# Computational notebook: a minibinder against biotin carboxyl carrier protein

The target was the biotin carboxyl carrier protein of bacterial acetyl-CoA carboxylase.

Target sequence: MWATPVAEGKTINSPIVGVFYAAPSPDSNPYVSVGQKISKGDTICIVEAMKCMNEIQSELDGEVTEVLVKDGDLVEYGQPLFRVK

Starting binder sequence: SRLWGNPRVRRALRRYVRAVRANGEDEAADEIERNAAGAERNQVRVVQMLNRAAERVLERHGGELDAAVIEVQRLKDELIDEMLAWWNAELAAR

This is the structural model for those sequences.
């Protein structure tokens, strides 16, 4: 189980193991940025596993306060990706 | 797009598209080529399209992993590997 720094808000965690990408291509803007309001169901990132590009949807409504991982990071099941208030 | 200008990516794309056509999925092959020419901004969608074409070939073969389906899947994997290598090289250059 990942330990998150004590901070306000909830986290959106990775539903799968894979490689994190914040944008749909290296030349594109990220799906979401710090300060951005998001709604449940919004695509917020990609986790690439086994050559499948898995679009991850937010499970929360709120405002993104932090992006907890970087492009190219290997993430684990349950690993926090975004902090949302 | 700079992705599709990369010679390794272009070669892998041509080989995959040819295999998709050889297996009767001309519409999927045409879609891939159209979107490769113009879909550089959403590479995620292009990869999803590549995977869907291989699924269609598998379905056309009755869900059997025969030699033709295995080859189509191998060429798809090679193409996606070259695209991801390009993606990661672009990230490292920034």
């Amino acid at each position: 189980m990942w330990a998150t720094p004590v901070a306000e808000g909830k986290t959106i965690n990775s539903p799968i193991v894979g490689v994190f990408y914040a944008a749909p291509s290296p030349d594109s803007n990220p799906y979401v940025s710090v300060g951005q309001k998001i709604s449940k169901g919004d695509t917020i990132c990609i986790v690439e596993a086994m050559k499948c590009m898995n679009e991850i949807q937010s499970e929360l409504d709120g405002e993104v306060t932090e992006v907890l991982v970087k492009d190219g990071d290997l993430v684990e099941y349950g690993q926090p990706l975004f902090r949302v208030k | 797009s700079r992705l599709w200008g990369n010679p390794r990516v272009r070669r892998a794309l041509r080989r995959y598209v040819r295999a998709v056509r050889a297996n009767g999925e001309d519409e999927a092959a045409d879609e891939i080529e159209r979107n490769a020419a113009g879909a550089e901004r959403n590479q995620v969608r292009v990869v999803q399209m590549l995977n869907r074409a291989a699924e269609r070939v598998l379905e056309r073969h009755g869900g059997e992993l025969d030699a033709a389906v295995i080859e189509v899947q191998r060429l798809k994997d090679e193409l996606i590997d070259e695209m991801l290598a390009w993606w990661n090289a672009e990230l490292a250059a920034r």

Structures and changes in binding alike were computed with a structure prediction model; nothing was measured in the lab.

## Trial 1: Q43A

Q43 sat at the start of the binder's helix 3. Its backbone hydrogen-bonded with the backbone of the target's P24, and its side chain rested on the target's S25. The substitution was Q43A, which was predicted to improve binding, so it was carried forward. A43 kept the backbone pairing with P24 but lost the contact with S25. A small side chain may simply suit a place where the two backbones run this close, though the contacts alone don't account for the gain.

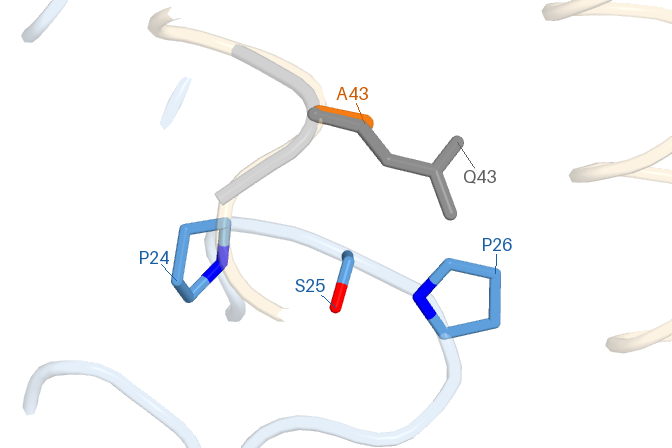
Close-up of Q43A, with the old side chain in gray, the new one in orange, and the target's P24, S25 and P26 in blue. These views use one predicted model apiece and draw its polar contacts as dashes; the text follows the consensus of the predictions, so the two can differ.

## Trial 2: W86N

W86, on the binder's helix 4, lay against the target's P26. The substitution here was W86N. It was worth a look, because it was predicted to impair binding, and the best design so far stayed in place. N86 held no lasting contact with the target. Asparagine is small and polar, so it probably could not replace the broad greasy surface that tryptophan offered the proline.

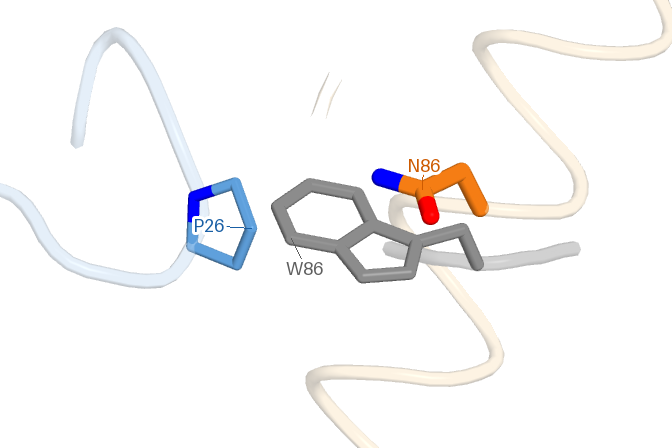
Close-up of W86N beside the target's P26.

## Trial 3: N35Y/N42Q/M49E/E78R

Four substitutions came together. Only N42, in the loop before helix 3, had been near the target, lightly touching P24, S25 and S28. N35, M49 and E78 had no steady contact. With N35Y/N42Q/M49E/E78R engineered in, the target was predicted to find the binder a looser partner, and the set was dropped. Q42 now rested on P24, while the other three still touched nothing. Elsewhere, the binder's R94 lost its salt bridge with the target's D27, a likely part of the cost, though no single substitution can be blamed.

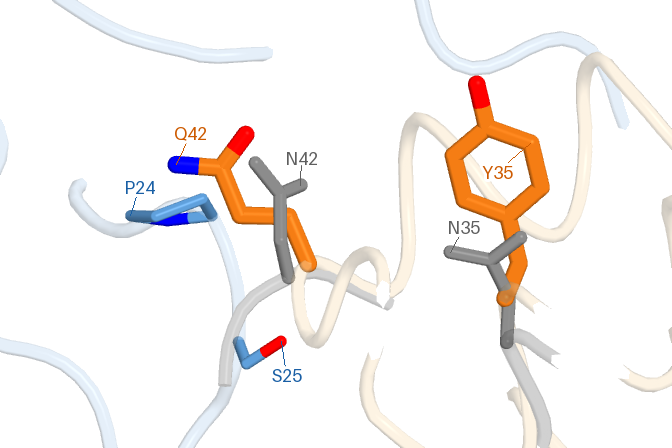
Close-up of N42Q and N35Y with the target's P24 and S25.

## Trial 4: N51K/D77W

The side chain of the binder's N51, on helix 3, hydrogen-bonded to the backbone of the target's K51. D77, on helix 4, packed against that same lysine. Were the binder to take on N51K/D77W, the computed result would be a large loss of binding, so neither was kept. The model no longer settled on a reliable placement for the binder. Together the two removed a negative charge and added a positive one near a positively charged target residue, which plausibly hurt, but the trial doesn't separate them.

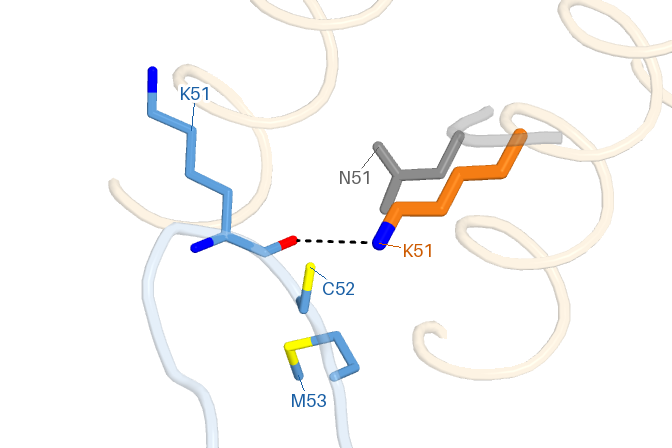
Close-up of N51K with the target's K51, C52 and M53.

## Trial 5: A36V/N42Q/A43N/R45P

This set returned to the start of helix 3. A43 held the backbone pairing with the target's P24, N42 brushed P24, S25 and S28, and A36 and R45 had no steady contact. Introducing A36V/N42Q/A43N/R45P was predicted to lower binding sharply, and the best design so far was unchanged. The binder's placement became unreliable, so no new contacts can be read. Proline tends to disrupt helices, which makes R45P a suspect, but only a suspect among four.

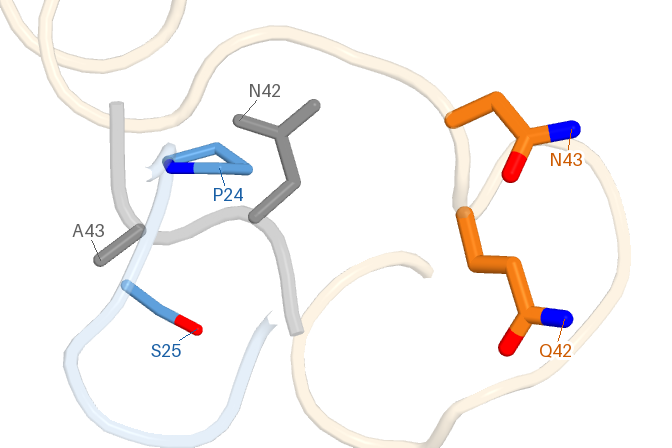
Close-up of A43N and N42Q, the variant laid onto the earlier design's pose, with the target's P24 and S25.

## Trial 6: V44F/N51F

V44, on helix 3, shared a backbone pairing with the target's P24 and packed its side chain on P24, I46 and M53. N51 again held the backbone of the target's K51. The pair V44F/N51F was predicted to worsen binding by a wide margin, and it was set aside. Again the placement was not dependable. Phenylalanine is much bulkier than valine and cannot make asparagine's side-chain hydrogen bond, so either change could have contributed.

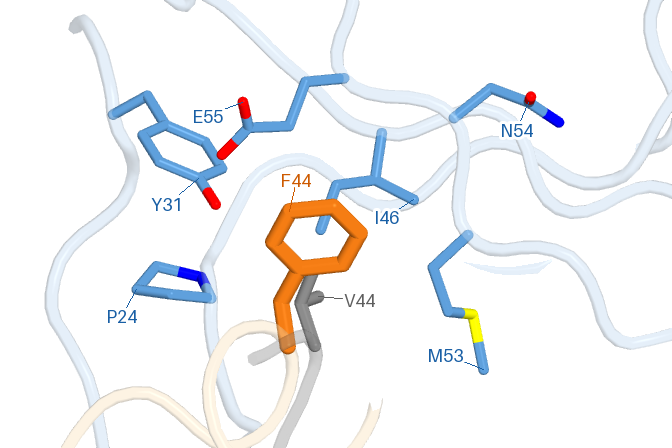
Close-up of V44F with the target's P24, Y31, I46, M53, N54 and E55.

## Trial 7: V44L/E90Q

V44 was changed again, this time with E90, a helix 4 residue that packed on the target's P26 and sat near D27, a residue of the same negative charge. The substitutions were V44L/E90Q. They were worth a look, because they were predicted to impair binding severely, and neither was carried forward. L44 kept all of valine's contacts and added E55, while Q90 still packed on P26. The contacts therefore don't explain the loss. Leucine's extra size may have strained a tight spot, but the pairing leaves that open.

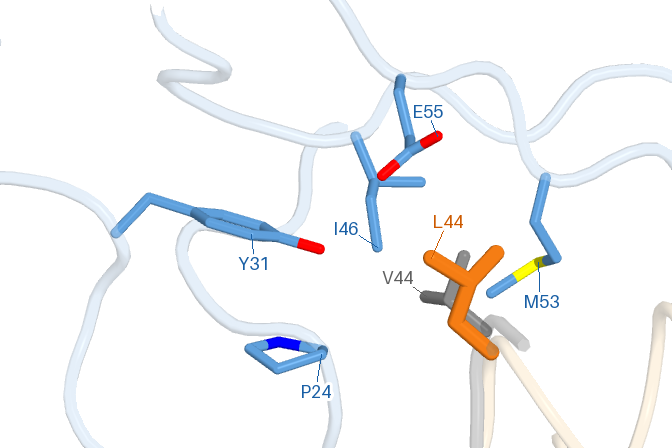
Close-up of V44L with the target's P24, Y31, I46, M53 and E55.

## Trial 8: L84F

L84, on helix 4, packed on the target's E48 and M53. The lone substitution was L84F. With it engineered in, the target was predicted to find the binder a far looser partner, and leucine stayed. No trustworthy placement emerged. The larger, stiffer ring probably did not fit where leucine had.

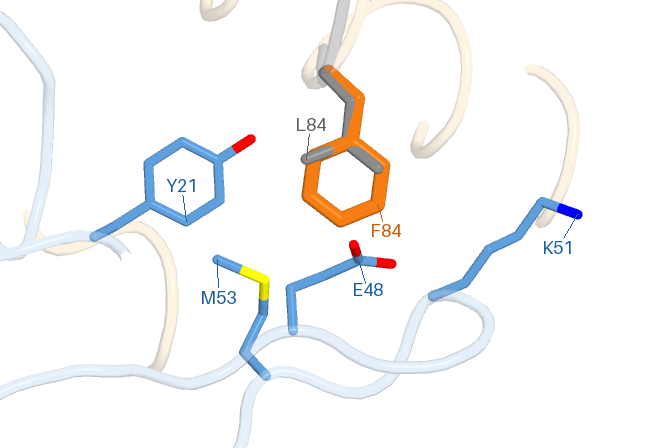
Close-up of L84F with the target's Y21, E48, K51 and M53.

## Trial 9: V44F

V44F was now tried without N51F. The valine's contacts were as before: the backbone pairing with P24, and packing on P24, I46 and M53. Were the binder to take on V44F alone, the computed result would be a large loss of binding, and valine was retained. The placement was once more unreliable. This isolates one point from trial 6: V44F is enough for a large predicted loss by itself, most likely because of its bulk.

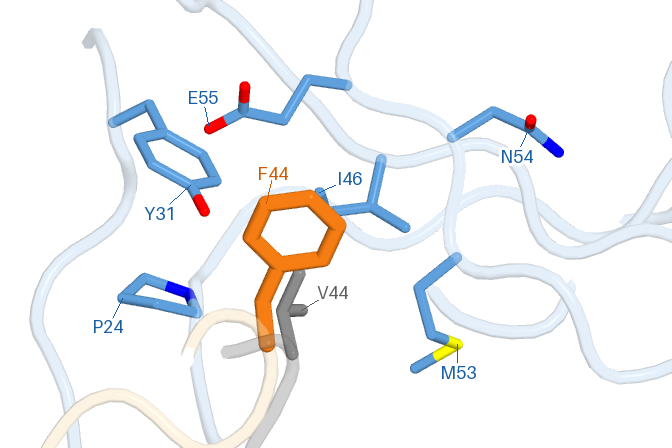
Close-up of V44F alone with the target's P24, Y31, I46, M53, N54 and E55.

## Trial 10: N42D/N88H

N42 made only light contact with the target's P24, S25 and S28. N88, on helix 4, hydrogen-bonded to the target's Y21. Introducing N42D/N88H was predicted to raise binding, and both substitutions were carried forward. D42 still touched P24 and S25 only lightly. H88 kept the hydrogen bond to Y21 and also packed on it, while L84 lost its packing on E48. An aromatic histidine beside a tyrosine is a plausible source of the gain, though D42's share is unknown.

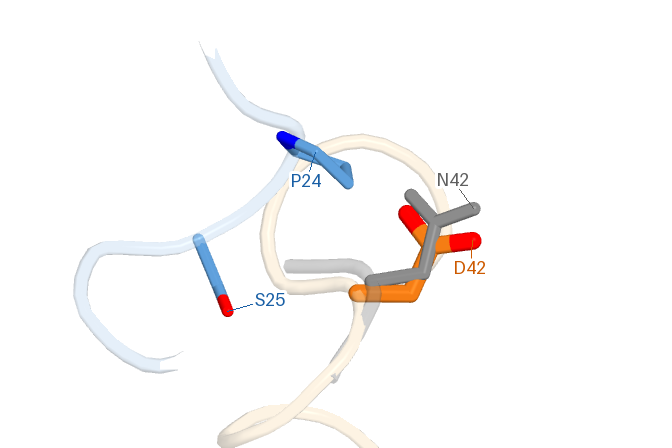
Close-up of N42D with the target's P24 and S25.

## Trial 11: V44F

V44F came up once more, now in the design carrying D42 and H88. V44 still paired with P24 and packed on P24, I46 and M53. V44F was again predicted to worsen binding greatly, and the best design so far held. This time the model did place F44, packed on Y21, P24, I46 and M53, but the backbone pairing was gone. So were the hydrogen bonds from the binder's Q48 and N51 to the target's M53 and K51. The larger ring seems to have gained surface while upsetting its neighbors.

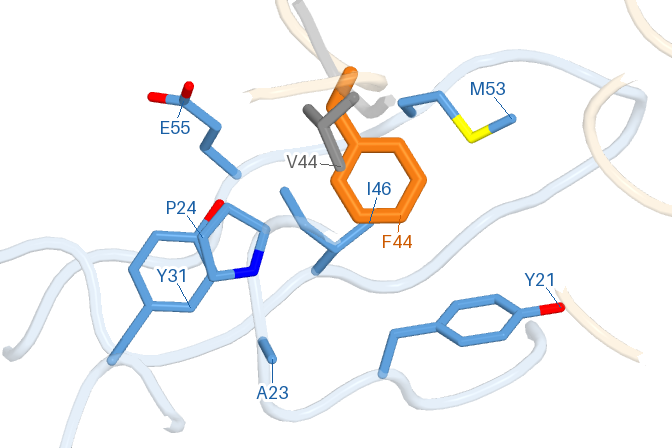
Close-up of V44F in the newer design with the target's Y21, A23, P24, Y31, I46, M53 and E55.

## Trial 12: V47W

V47, one helical turn after V44, packed on the target's M53. The substitution was V47W. It was worth a look, because it was predicted to impair binding heavily, and valine remained. W47 still packed on M53 and hydrogen-bonded to the backbone of the target's K51. In exchange, Q48 and N51 lost their hydrogen bonds and D77 its packing on K51. Tryptophan was probably too large for the space.

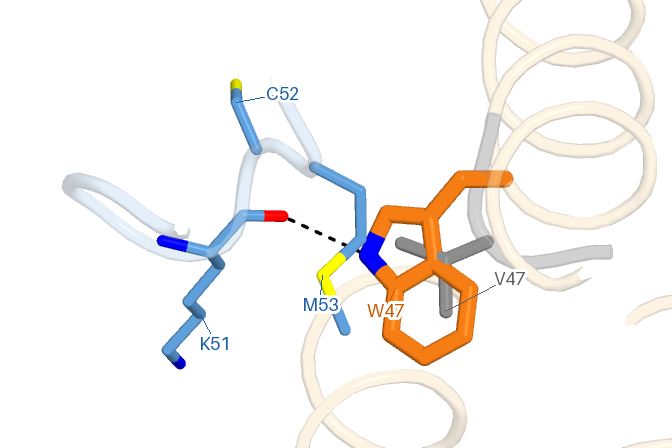
Close-up of V47W with the target's K51, C52 and M53.

## Trial 13: E40T/R41F/V44I/W87F

Near the end of helix 2, the backbones of E40 and R41 hydrogen-bonded to the target's S25, and R41's also to S28. V44 had its usual contacts, and W87, on helix 4, covered Y21, P24, S25, P26 and M53. With E40T/R41F/V44I/W87F engineered in, the target was predicted to find the binder a much looser partner, and all four were dropped. The backbone bonds of residues 40, 41 and 44 disappeared, and F87 no longer reached M53. Phenylalanine's smaller surface may explain that last loss, but the trial can't rank the four.

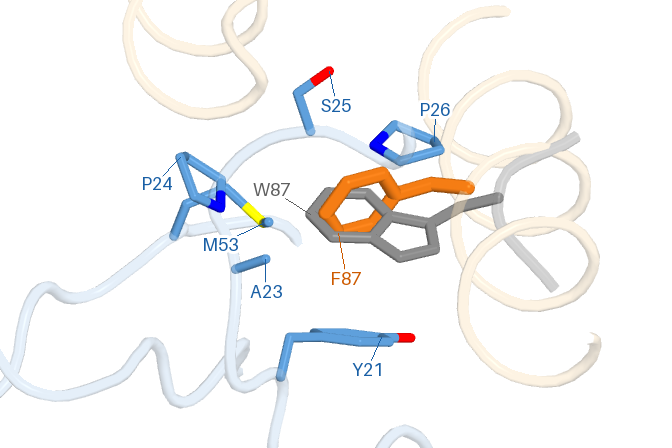
Close-up of W87F with the target's Y21, A23, P24, S25, P26 and M53.

## Trial 14: V46F

V46 lay on helix 3 with no steady contact with the target. Were the binder to take on V46F, the computed result would be an improvement in binding, and F46 was carried forward. It too made no steady contact. The interface therefore doesn't explain the gain; the larger side chain may help the binder hold its own shape, but that is a guess.

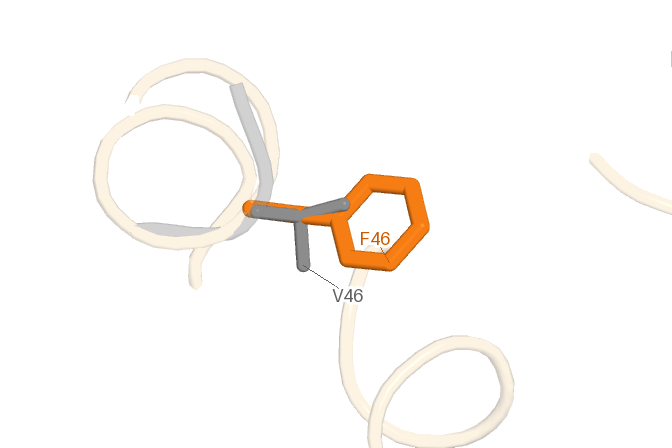
Close-up of V46F, with no target residue close enough to be drawn.

## Trial 15: D77K/W87N

D77 packed on the target's K51, and W87 covered Y21, P24, S25, P26 and M53. Introducing D77K/W87N was predicted to lower binding drastically, so both original residues stayed. The binder had no reliable placement. The pair set a lysine against a lysine and swapped a large aromatic for a small polar residue; either could be costly.

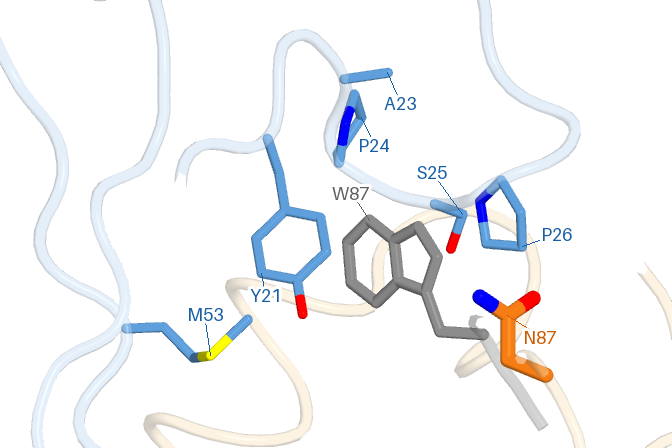
Close-up of W87N, the variant laid onto the earlier design's pose, with the target's Y21, A23, P24, S25, P26 and M53.

## Trial 16: R41S/A43E/L84M/R94K

In the design now in hand, R41's backbone bonded to the target's S28, and A43 paired with P24 and packed on S25. L84 lightly touched Y21 and E48, and R94, in the tail, lightly touched P26 and D27. R41S/A43E/L84M/R94K was predicted to worsen binding greatly, and none was kept. S41 lost its contact and E43 lost the backbone pairing. M84 packed on Y21 and M53, and K94 bonded to the backbone of P26. The new contacts did not make up for the old; the lost pairing at 43 is one likely reason.

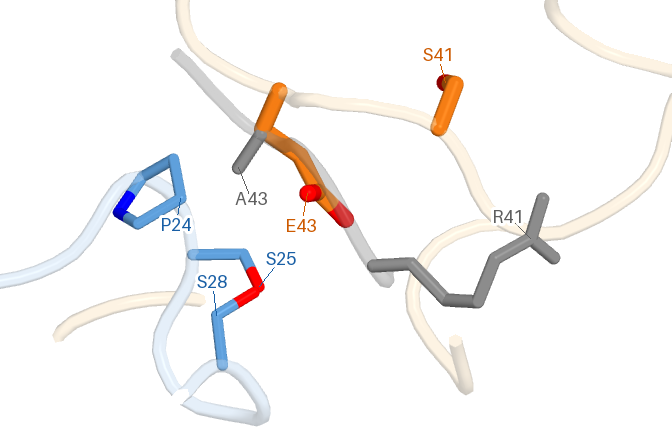
Close-up of A43E and R41S with the target's P24, S25 and S28.

## Trial 17: V9T/M49E/L58V/E90R

V9, M49 and L58 had no steady contact with the target, while E90 packed on P26 with its negative charge near that of D27. The set V9T/M49E/L58V/E90R was worth a look, because it was predicted to improve binding, and all four were carried forward. R90 still packed on P26 and now formed a salt bridge with D27. Replacing repulsion with attraction is the likeliest reason, though the other three, still without contact, may have contributed.

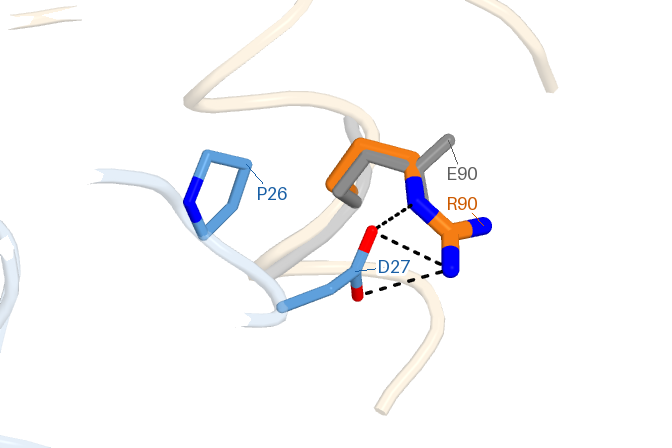
Close-up of E90R with the target's P26 and D27.

## Trial 18: W86M

W86 still packed on the target's P26. With W86M engineered in, the target was predicted to find the binder a far looser partner, and tryptophan stayed. M86 held no steady contact, and hydrogen bonds from D42 and A43 to S25, and from Q48 to E55, were lost too. Methionine is greasy, as asparagine is not, yet both failed to hold P26, which suggests that tryptophan's broad aromatic surface matters.

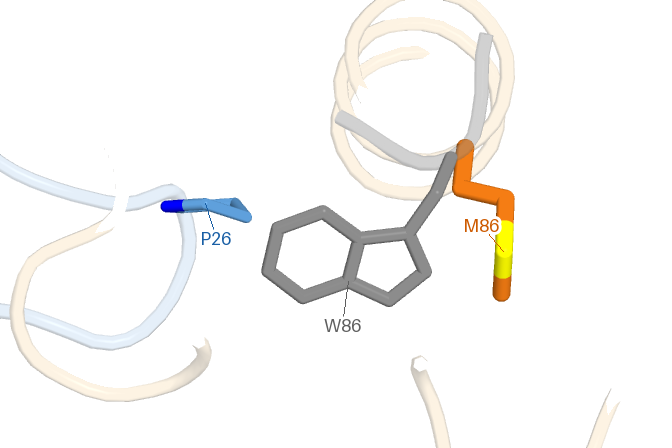
Close-up of W86M beside the target's P26.

## Trial 19: D81P/R94M

D81, on helix 4, formed a salt bridge with the target's K51. R94 formed one with D71 and hydrogen-bonded to the backbone of P26. Were the binder to take on D81P/R94M, the computed result would be a loss of binding, and the best design so far stood. P81 and M94 kept only packing contacts, on K51 and on P26 and D27. Losing two charged pairings is a reasonable explanation, with the shares unknown.

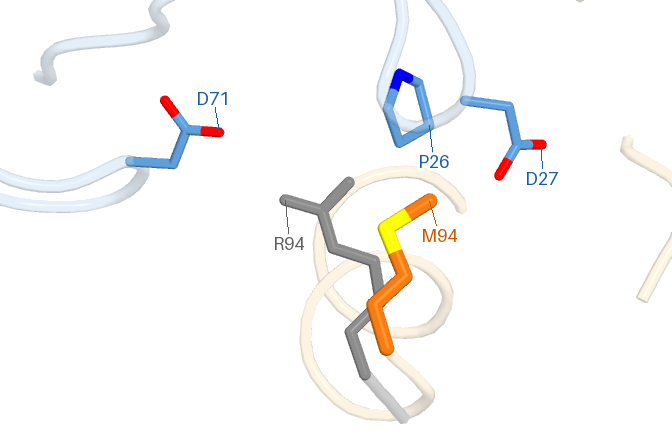
Close-up of R94M with the target's P26, D27 and D71.

The best design overall was the one from trial 17, carrying V9T, N42D, Q43A, V46F, M49E, L58V, N88H and E90R. It was predicted to bind far better than the start.

Final binder sequence: SRLWGNPRTRRALRRYVRAVRANGEDEAADEIERNAAGAERDAVRFVQELNRAAERVVERHGGELDAAVIEVQRLKDELIDEMLAWWHARLAAR

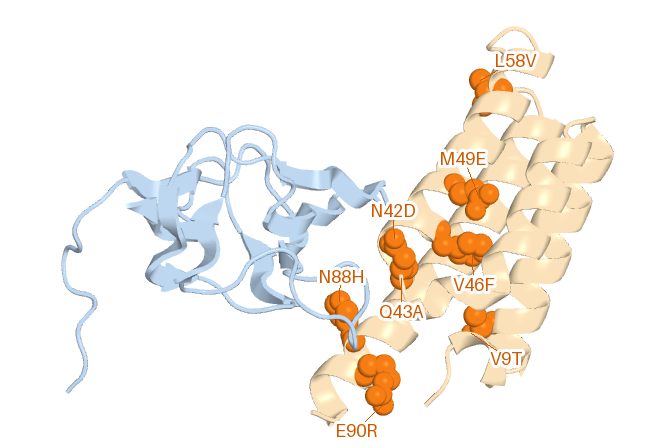
The whole final complex, with the target in pale blue, the binder in pale orange, and the side chains that differ from the start as orange spheres.

## What this target wants from a binder

The predictions favor a snug helix 3 against the target's P24, I46 and M53. Position 44 wants valine: phenylalanine failed alone, and leucine and isoleucine failed in company. Position 47 also favors valine over tryptophan. At 43, alanine did well, while asparagine and glutamate appeared only in losing sets, so a small residue looks safest beside P24 and S25.

On helix 4, the predictions favor tryptophan at 86, against P26; neither asparagine nor methionine replaced it. Tryptophan at 87 spans several target residues, and its replacements lost, though always alongside other changes. Leucine at 84 is preferred to phenylalanine, and histidine at 88 appears to suit Y21.

Charge should complement the target. Its K51 favors acidic neighbors at 77 and 81, and its D27 and D71 favor arginine at 90 and 94. The evidence here is softer, because these positions were changed only in combination. N51 is likewise best left able to hydrogen-bond to the backbone of K51.

The main things to avoid are added bulk at 44, 47 and 84, loss of the broad aromatic surface at 86, and charges that match the target's own. Extra contacts are no guarantee either: several variants gained some and were still predicted to bind worse. Nor is the interface everything, since V46F was predicted to help without touching the target.